Nanobody design against a PPC domain-containing protein from Bacillota

Target sequence: MQRLFFTISATESEIISCKDSYLQKQFDKYTFQSYDDYIVKNIKYDHFRAARSICAAAKGGTMEYRRFDNTIIARIDKGEEILEQVKAIALQENIKLASVQALGAVNHFIAGVFKTDEKKYYSNTFDGSFEIVSLTGTINTMNDEFYCHLHMSAGDDKGHVFGGHLNEATVSATCEMVIQIIGGKVDRYFDEEIGLNLFRF

Starting nanobody (the binder), numbered sequentially along the chain: EVQLVESGGGLVQPGGSLRLSCAASGRTSRINSMGWFRQAPGQEREFVALIGWSGGKTDYSDSAKGRFTISRDNAKNTVYLQMNSLKPEDTGVYFCAAQLEYQPNFGYWGQGTQVTVSS

All structures and effects on binding described here are computed, and none is measured.

1. P104R, in CDR3, reduces predicted binding relative to the starting design. The binder's Pro104 lies against target Tyr121, His165 and Leu196, with its backbone hydrogen-bonded to target Asn197. Arginine keeps the backbone bonding but exchanges Tyr121 for target His149, and the pose shifts. A compact, rigid ring probably suits this site better than a long, charged chain. The starting sequence remains the working design.

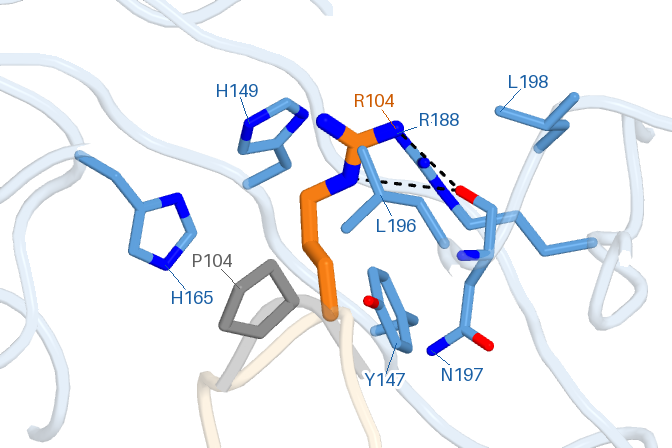
P104R near target His149, His165, Leu196 and Asn197, with the old side chain gray, the new one orange and target residues blue. These views use one predicted model apiece and draw its polar contacts as dashes; only those that persist from model to model count as bonds in the text.

2. With Q103F, also in CDR3, predicted binding is improved. Gln103 offers only a backbone hydrogen bond to target Tyr147. Phenylalanine keeps it, adds another to target Asn197 and rests against target Tyr121 and Asn167, so the ring likely covers surface that glutamine leaves unused. The pose shifts, bringing the binder's Asn32 into hydrogen bonds with target Met142 and Asn143. Q103F enters the working design.

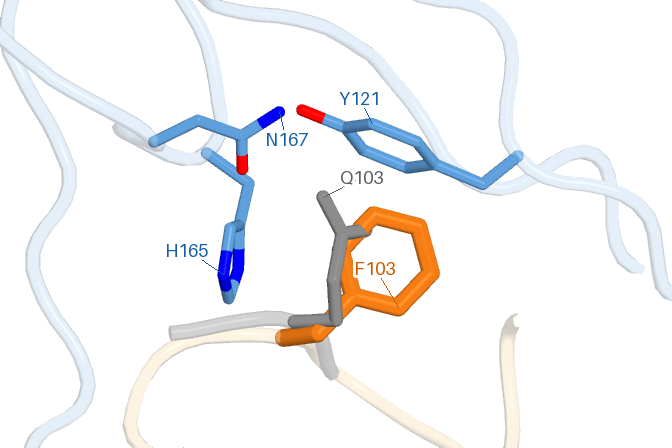
Q103F with target Tyr121, His165 and Asn167.

3. The pair R30D (CDR1) and E101L (CDR3) is disfavored by the calculation. Arg30 only grazes target Glu81, Leu83 and Glu84, and aspartate makes no lasting contact. Leu101 retains the glutamate's packing against target Lys87 and Phe146 and its backbone bond to target Cys148, but cannot form the salt bridge to Lys87. Losing that bridge may be the cost here, although the pair does not isolate it. Neither mutation is kept.

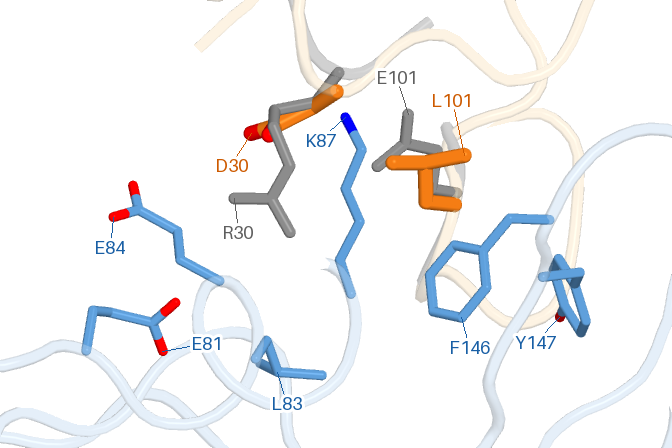
R30D and E101L with target Glu81, Leu83, Glu84, Lys87 and Phe146.

4. R30D alone leaves predicted binding essentially unchanged. Giving up the arginine's faint contact with the target around Glu81 and Glu84 seems to cost little, even with the charge reversed. This suggests that the loss in design 3 comes from E101L or from the combination. The working design keeps Arg30.

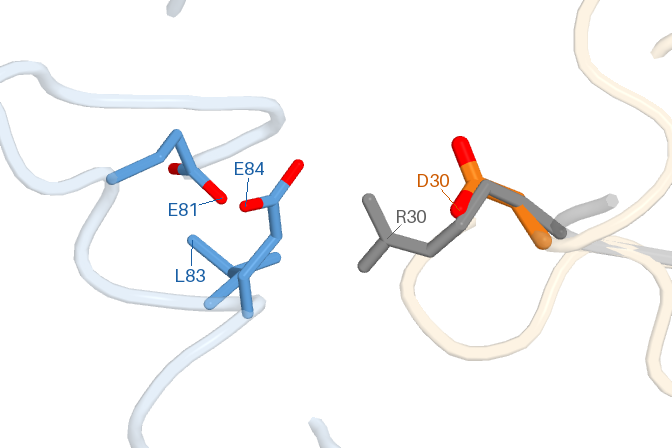
R30D with target Glu81, Leu83 and Glu84.

5. G55Q (CDR2) together with F106M (CDR3) makes no appreciable difference to predicted binding. Gln55 preserves the glycine's backbone hydrogen bond to target Glu145 and adds packing against that residue. Met106 only brushes target Phe190, where phenylalanine sits firmly. A gain and a loss may cancel, or both may be negligible. The pair is not carried forward.

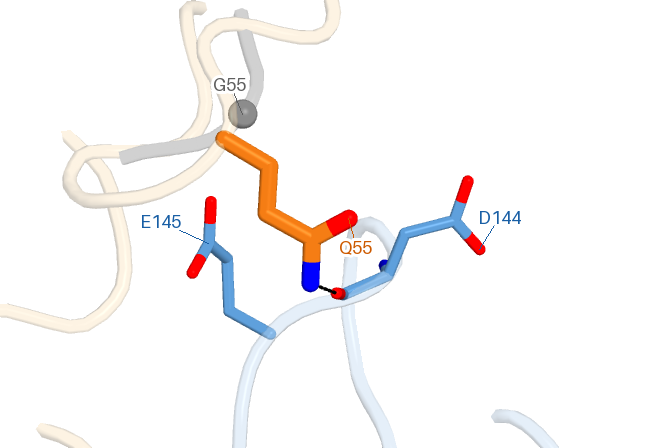
G55Q with target Asp144 and Glu145.

6. Predicted binding is about the same with G55S. The serine hydroxyl hydrogen-bonds to target Glu145 in place of the glycine backbone, which plausibly amounts to an even exchange. The working design stays as it is.

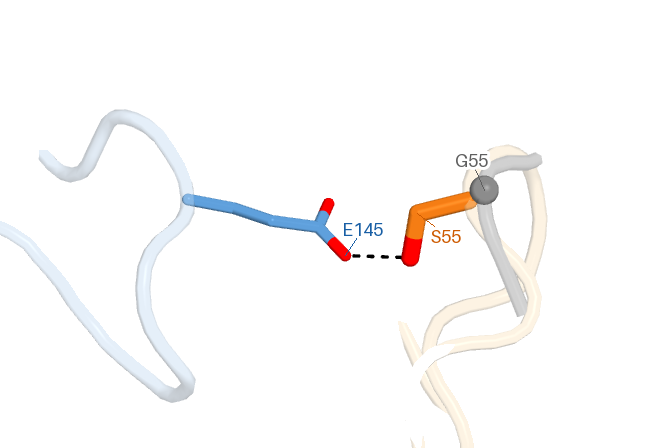
G55S with target Glu145, the earlier binder laid onto the new pose.

7. Combining L50P (CDR2) with F106H (CDR3) sharply reduces predicted binding. In the working design, Leu50 rests on target Asn143 and Phe106 on target Phe190. The variant cannot be placed on the target with confidence, so its contacts are unknown. Proline may distort the strand leading into CDR2, and histidine is a more polar partner for an aromatic ring, but their effects cannot be separated. Both are dropped.

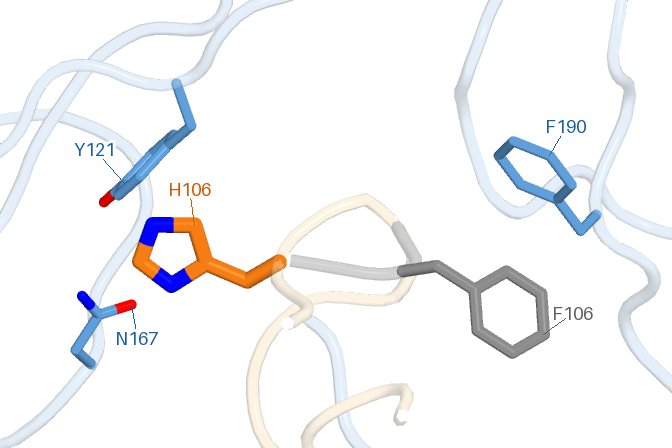
F106H with target Tyr121, Asn167 and Phe190, the variant laid onto the earlier pose.

8. Y102L, in CDR3, is strongly disfavored by the calculation. Like tyrosine, leucine contacts target Leu83 and Asn167 and makes a backbone hydrogen bond to target His165. Elsewhere, the binder's Asn32 loses its bond to target Asn143. These contacts hardly explain so large an effect, though the broad tyrosine ring may fill the site in a way leucine cannot. Tyr102 stays.

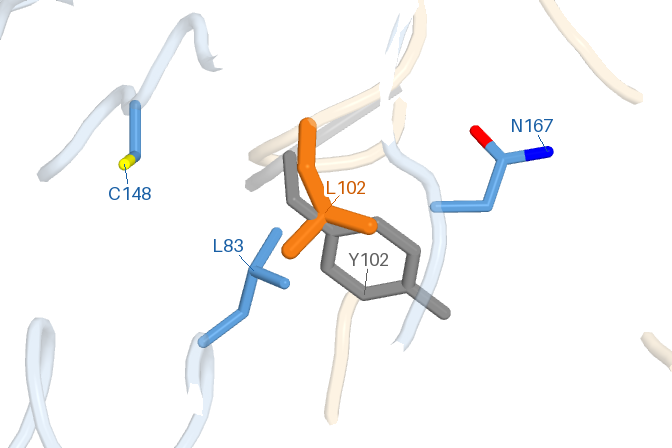
Y102L with target Leu83, Cys148 and Asn167, the earlier binder laid onto the new pose.

9. R30S and N32P, both in CDR1, leave predicted binding greatly reduced. Ser30 gives up only marginal contact. Pro32, however, loses the asparagine's hydrogen bonds to target Asn143 and to the backbone of target Met142 and Phe146, along with its packing on target Glu145, and the pose shifts. Since position 30 tolerates aspartate, proline is the likelier cause: it cannot donate hydrogen bonds and constrains the loop. The pair is discarded.

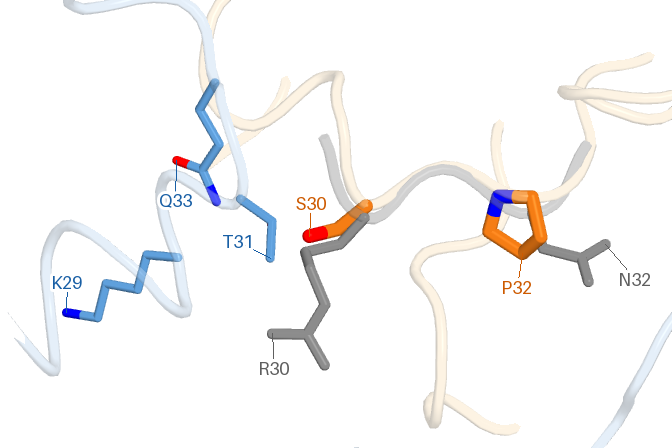
R30S and N32P with target Lys29, Thr31 and Gln33, the earlier binder laid onto the new pose.

10. For S54V, in CDR2, predicted binding is practically unchanged. Serine and valine both reach target Glu145 through a backbone hydrogen bond, which probably explains why the side chain matters little. The working design retains Ser54.

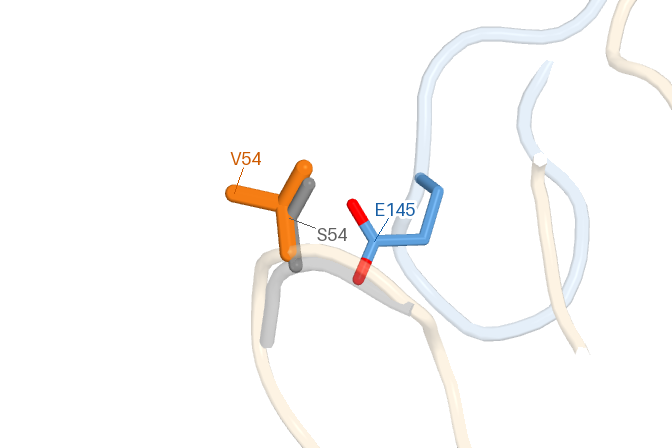
S54V with target Glu145.

11. G55Q paired with E101L is favored by the calculation. Gln55 keeps the backbone bond to target Glu145 and lies against both it and target Asp144. Leu101 still touches target Lys87 but gives up the salt bridge and the contacts with target Phe146 and Cys148. The pose shifts: the binder's Arg30 gains a salt bridge to target Glu84 and its Lys57 a backbone bond to target Asn143, while its Asn32 loses several contacts. Neither mutation brings a gain with its earlier partner (designs 3 and 5), so the benefit may depend on the combination and the new pose. Both join the working design.

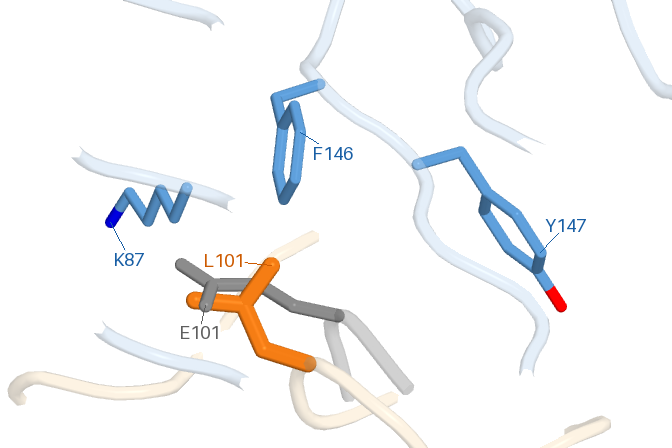
E101L with target Lys87, Phe146 and Tyr147.

12. Predicted binding is much reduced by G52Q (CDR2) with P104D (CDR3). Gln52 presses against target Asn143, which glycine scarcely reaches. Asp104 gains hydrogen bonds to target Tyr147 and His149 but loses the proline's packing on target Tyr121 and Leu196. As in design 1, a charged residue at 104 loses contact with Tyr121, although crowding at 52 could also be responsible. The working design is unaltered.

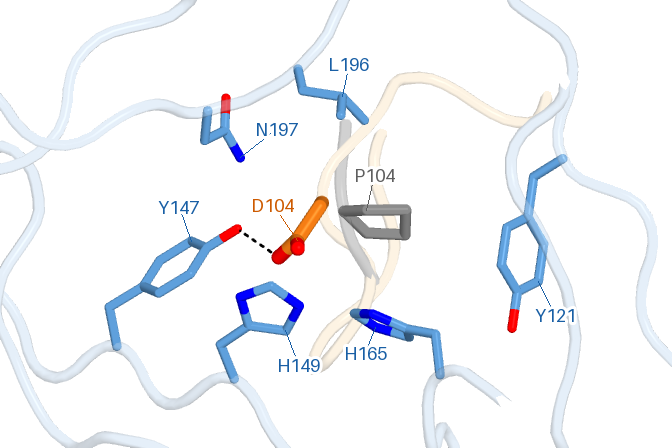
P104D with target Tyr121, Tyr147, His149, His165, Leu196 and Asn197.

13. S33V, in CDR1, improves predicted binding. Ser33 has no stable contact in the working design, whereas valine nestles against target Met142 and Asn143. The binder's Phe106 also reaches Met142 now, though its Lys57 loses a salt bridge to target Asp144. Covering the methionine with a small hydrophobic side chain is the probable benefit. S33V is carried forward.

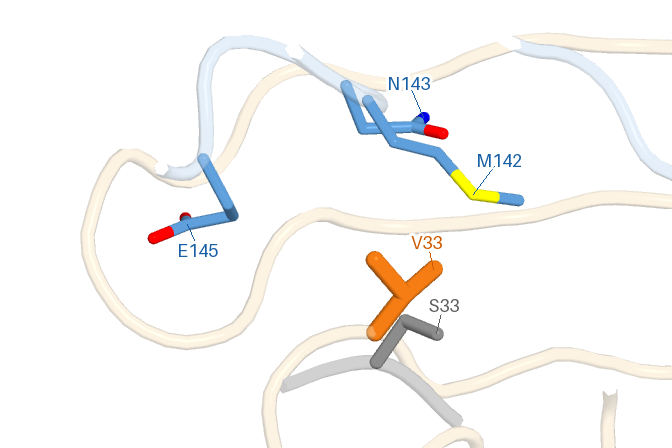
S33V with target Met142, Asn143 and Glu145.

14. L50V with G52S, both in CDR2, is heavily disfavored by the calculation. Leu50 lightly touches target Met142 and Asn143, and the shorter valine skims only Asn143. Ser52 adds a hydrogen bond to target Glu145, but the binder's Val33 loses its packing on Met142 and its Asn32 the bond to the backbone of target Phe146. Either mutation may disturb how CDR1 sits on the target. Neither is adopted.

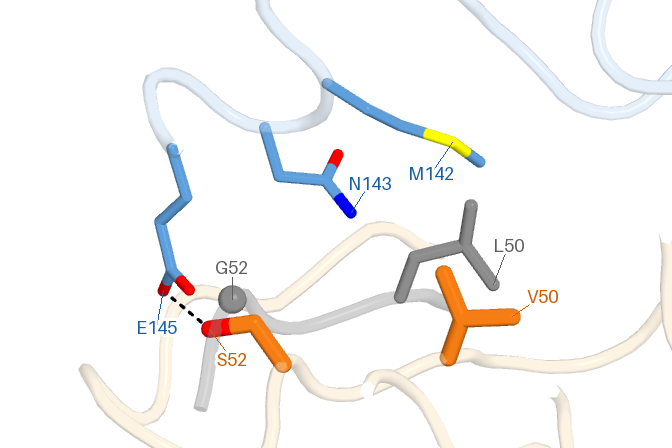
L50V and G52S with target Met142, Asn143 and Glu145.

15. On its own, F106M leaves predicted binding about where it was. Methionine stays against target Phe190 but loses target Met142. The binder's Trp109 comes into contact with Phe190 as its Asn105 moves off. An aromatic ring therefore seems unnecessary at 106. The working design keeps phenylalanine.

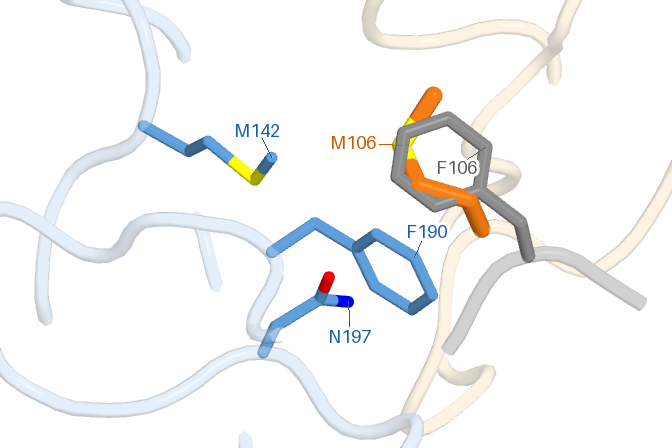
F106M with target Met142, Phe190 and Asn197.

16. When R30D is made in the current working design, predicted binding is essentially unchanged. Arg30 now forms salt bridges with target Glu84 and Glu168, and aspartate makes no persistent contact. The bridges evidently add little, perhaps because they are exposed to water. The mutation is not kept.

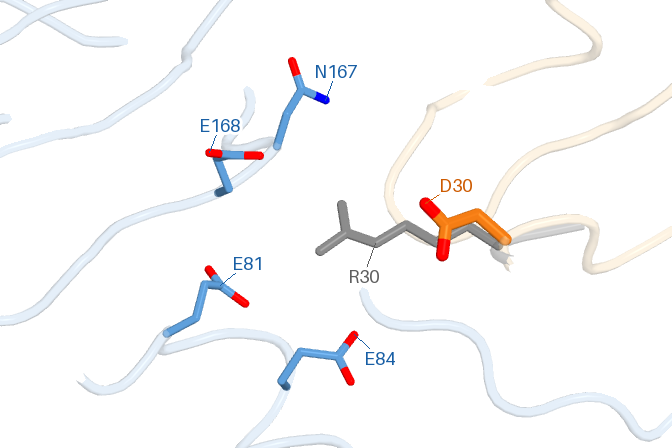
R30D with target Glu81, Glu84, Asn167 and Glu168.

17. Q99N and F106L, both in CDR3, together give improved predicted binding. Asn99, like glutamine, makes only slight contact with target Tyr147 and Asn197. Leu106 holds on to target Phe190 but not target Met142. Elsewhere in the binder, Trp109 reaches Phe190, Ser54 gains a hydrogen bond to target Glu145, and Arg45 forms a salt bridge with target Glu192 as Glu46 and Phe47 lose their backbone bonds to it. The smaller side chains may let the framework settle better, but neither can be credited separately. Both enter the working design.

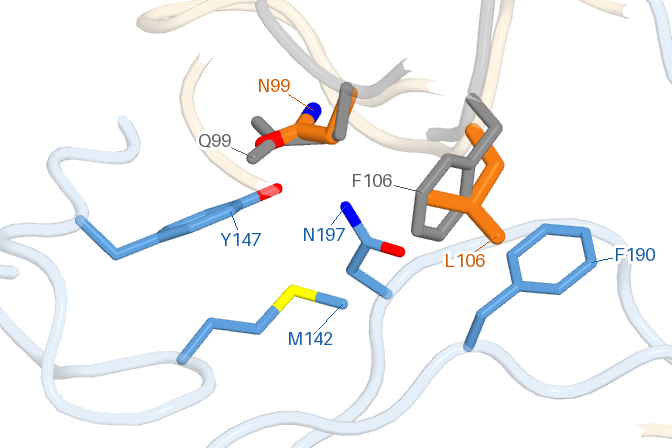
Q99N and F106L with target Met142, Tyr147, Phe190 and Asn197.

Design 17 is the best overall, carrying S33V, G55Q, Q99N, E101L, Q103F and F106L. Its predicted binding is greatly improved over the start, and its interface is modelled with confidence.

Final sequence: EVQLVESGGGLVQPGGSLRLSCAASGRTSRINVMGWFRQAPGQEREFVALIGWSQGKTDYSDSAKGRFTISRDNAKNTVYLQMNSLKPEDTGVYFCAANLLYFPNLGYWGQGTQVTVSS

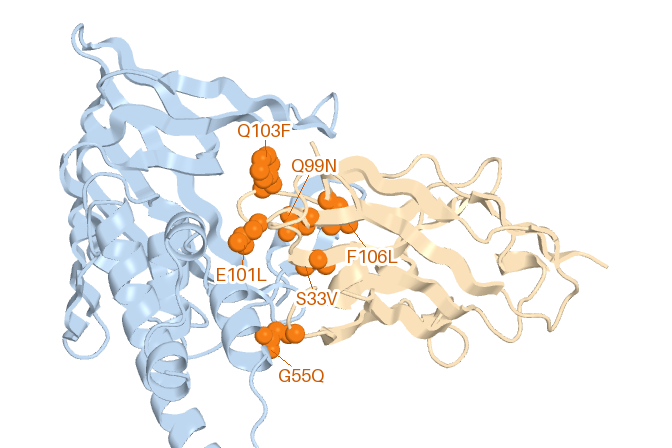
The final complex, with the target pale blue, the binder pale orange and side chains that differ from the start as orange spheres.

Against this target, the predictions favor an interface centered on CDR3. They prefer the binder's tyrosine at 102, against target Leu83 and Asn167, an aromatic ring at 103, against target Tyr121, and proline at 104, against target Tyr121, His165 and Leu196. This stretch also makes backbone hydrogen bonds to target Tyr147, His165 and Asn197. Target Phe190 is covered by the binder's Phe37, Asn105, Trp109 and a hydrophobic residue at 106, which need not be aromatic. Leucine at 101 is favored only alongside Gln55, and Asn99 is tested only with Leu106.

On the target's stretch from Met142 to Phe146, the predictions favor a small hydrophobic residue at binder position 33, the hydrogen-bonding Asn32, and CDR2 backbone bonds to target Asn143 and Glu145. Binder positions 30, 54 and 55 tolerate the single substitutions tried. The calculation argues against charge at 104 and leucine at 102. Proline at 32, histidine at 106 and replacements for Leu50 or Gly52 are also best avoided, though each is disfavored only as part of a pair. Extra hydrogen bonds or salt bridges do not reliably improve predicted binding, whereas both single mutations that improve it add hydrophobic packing.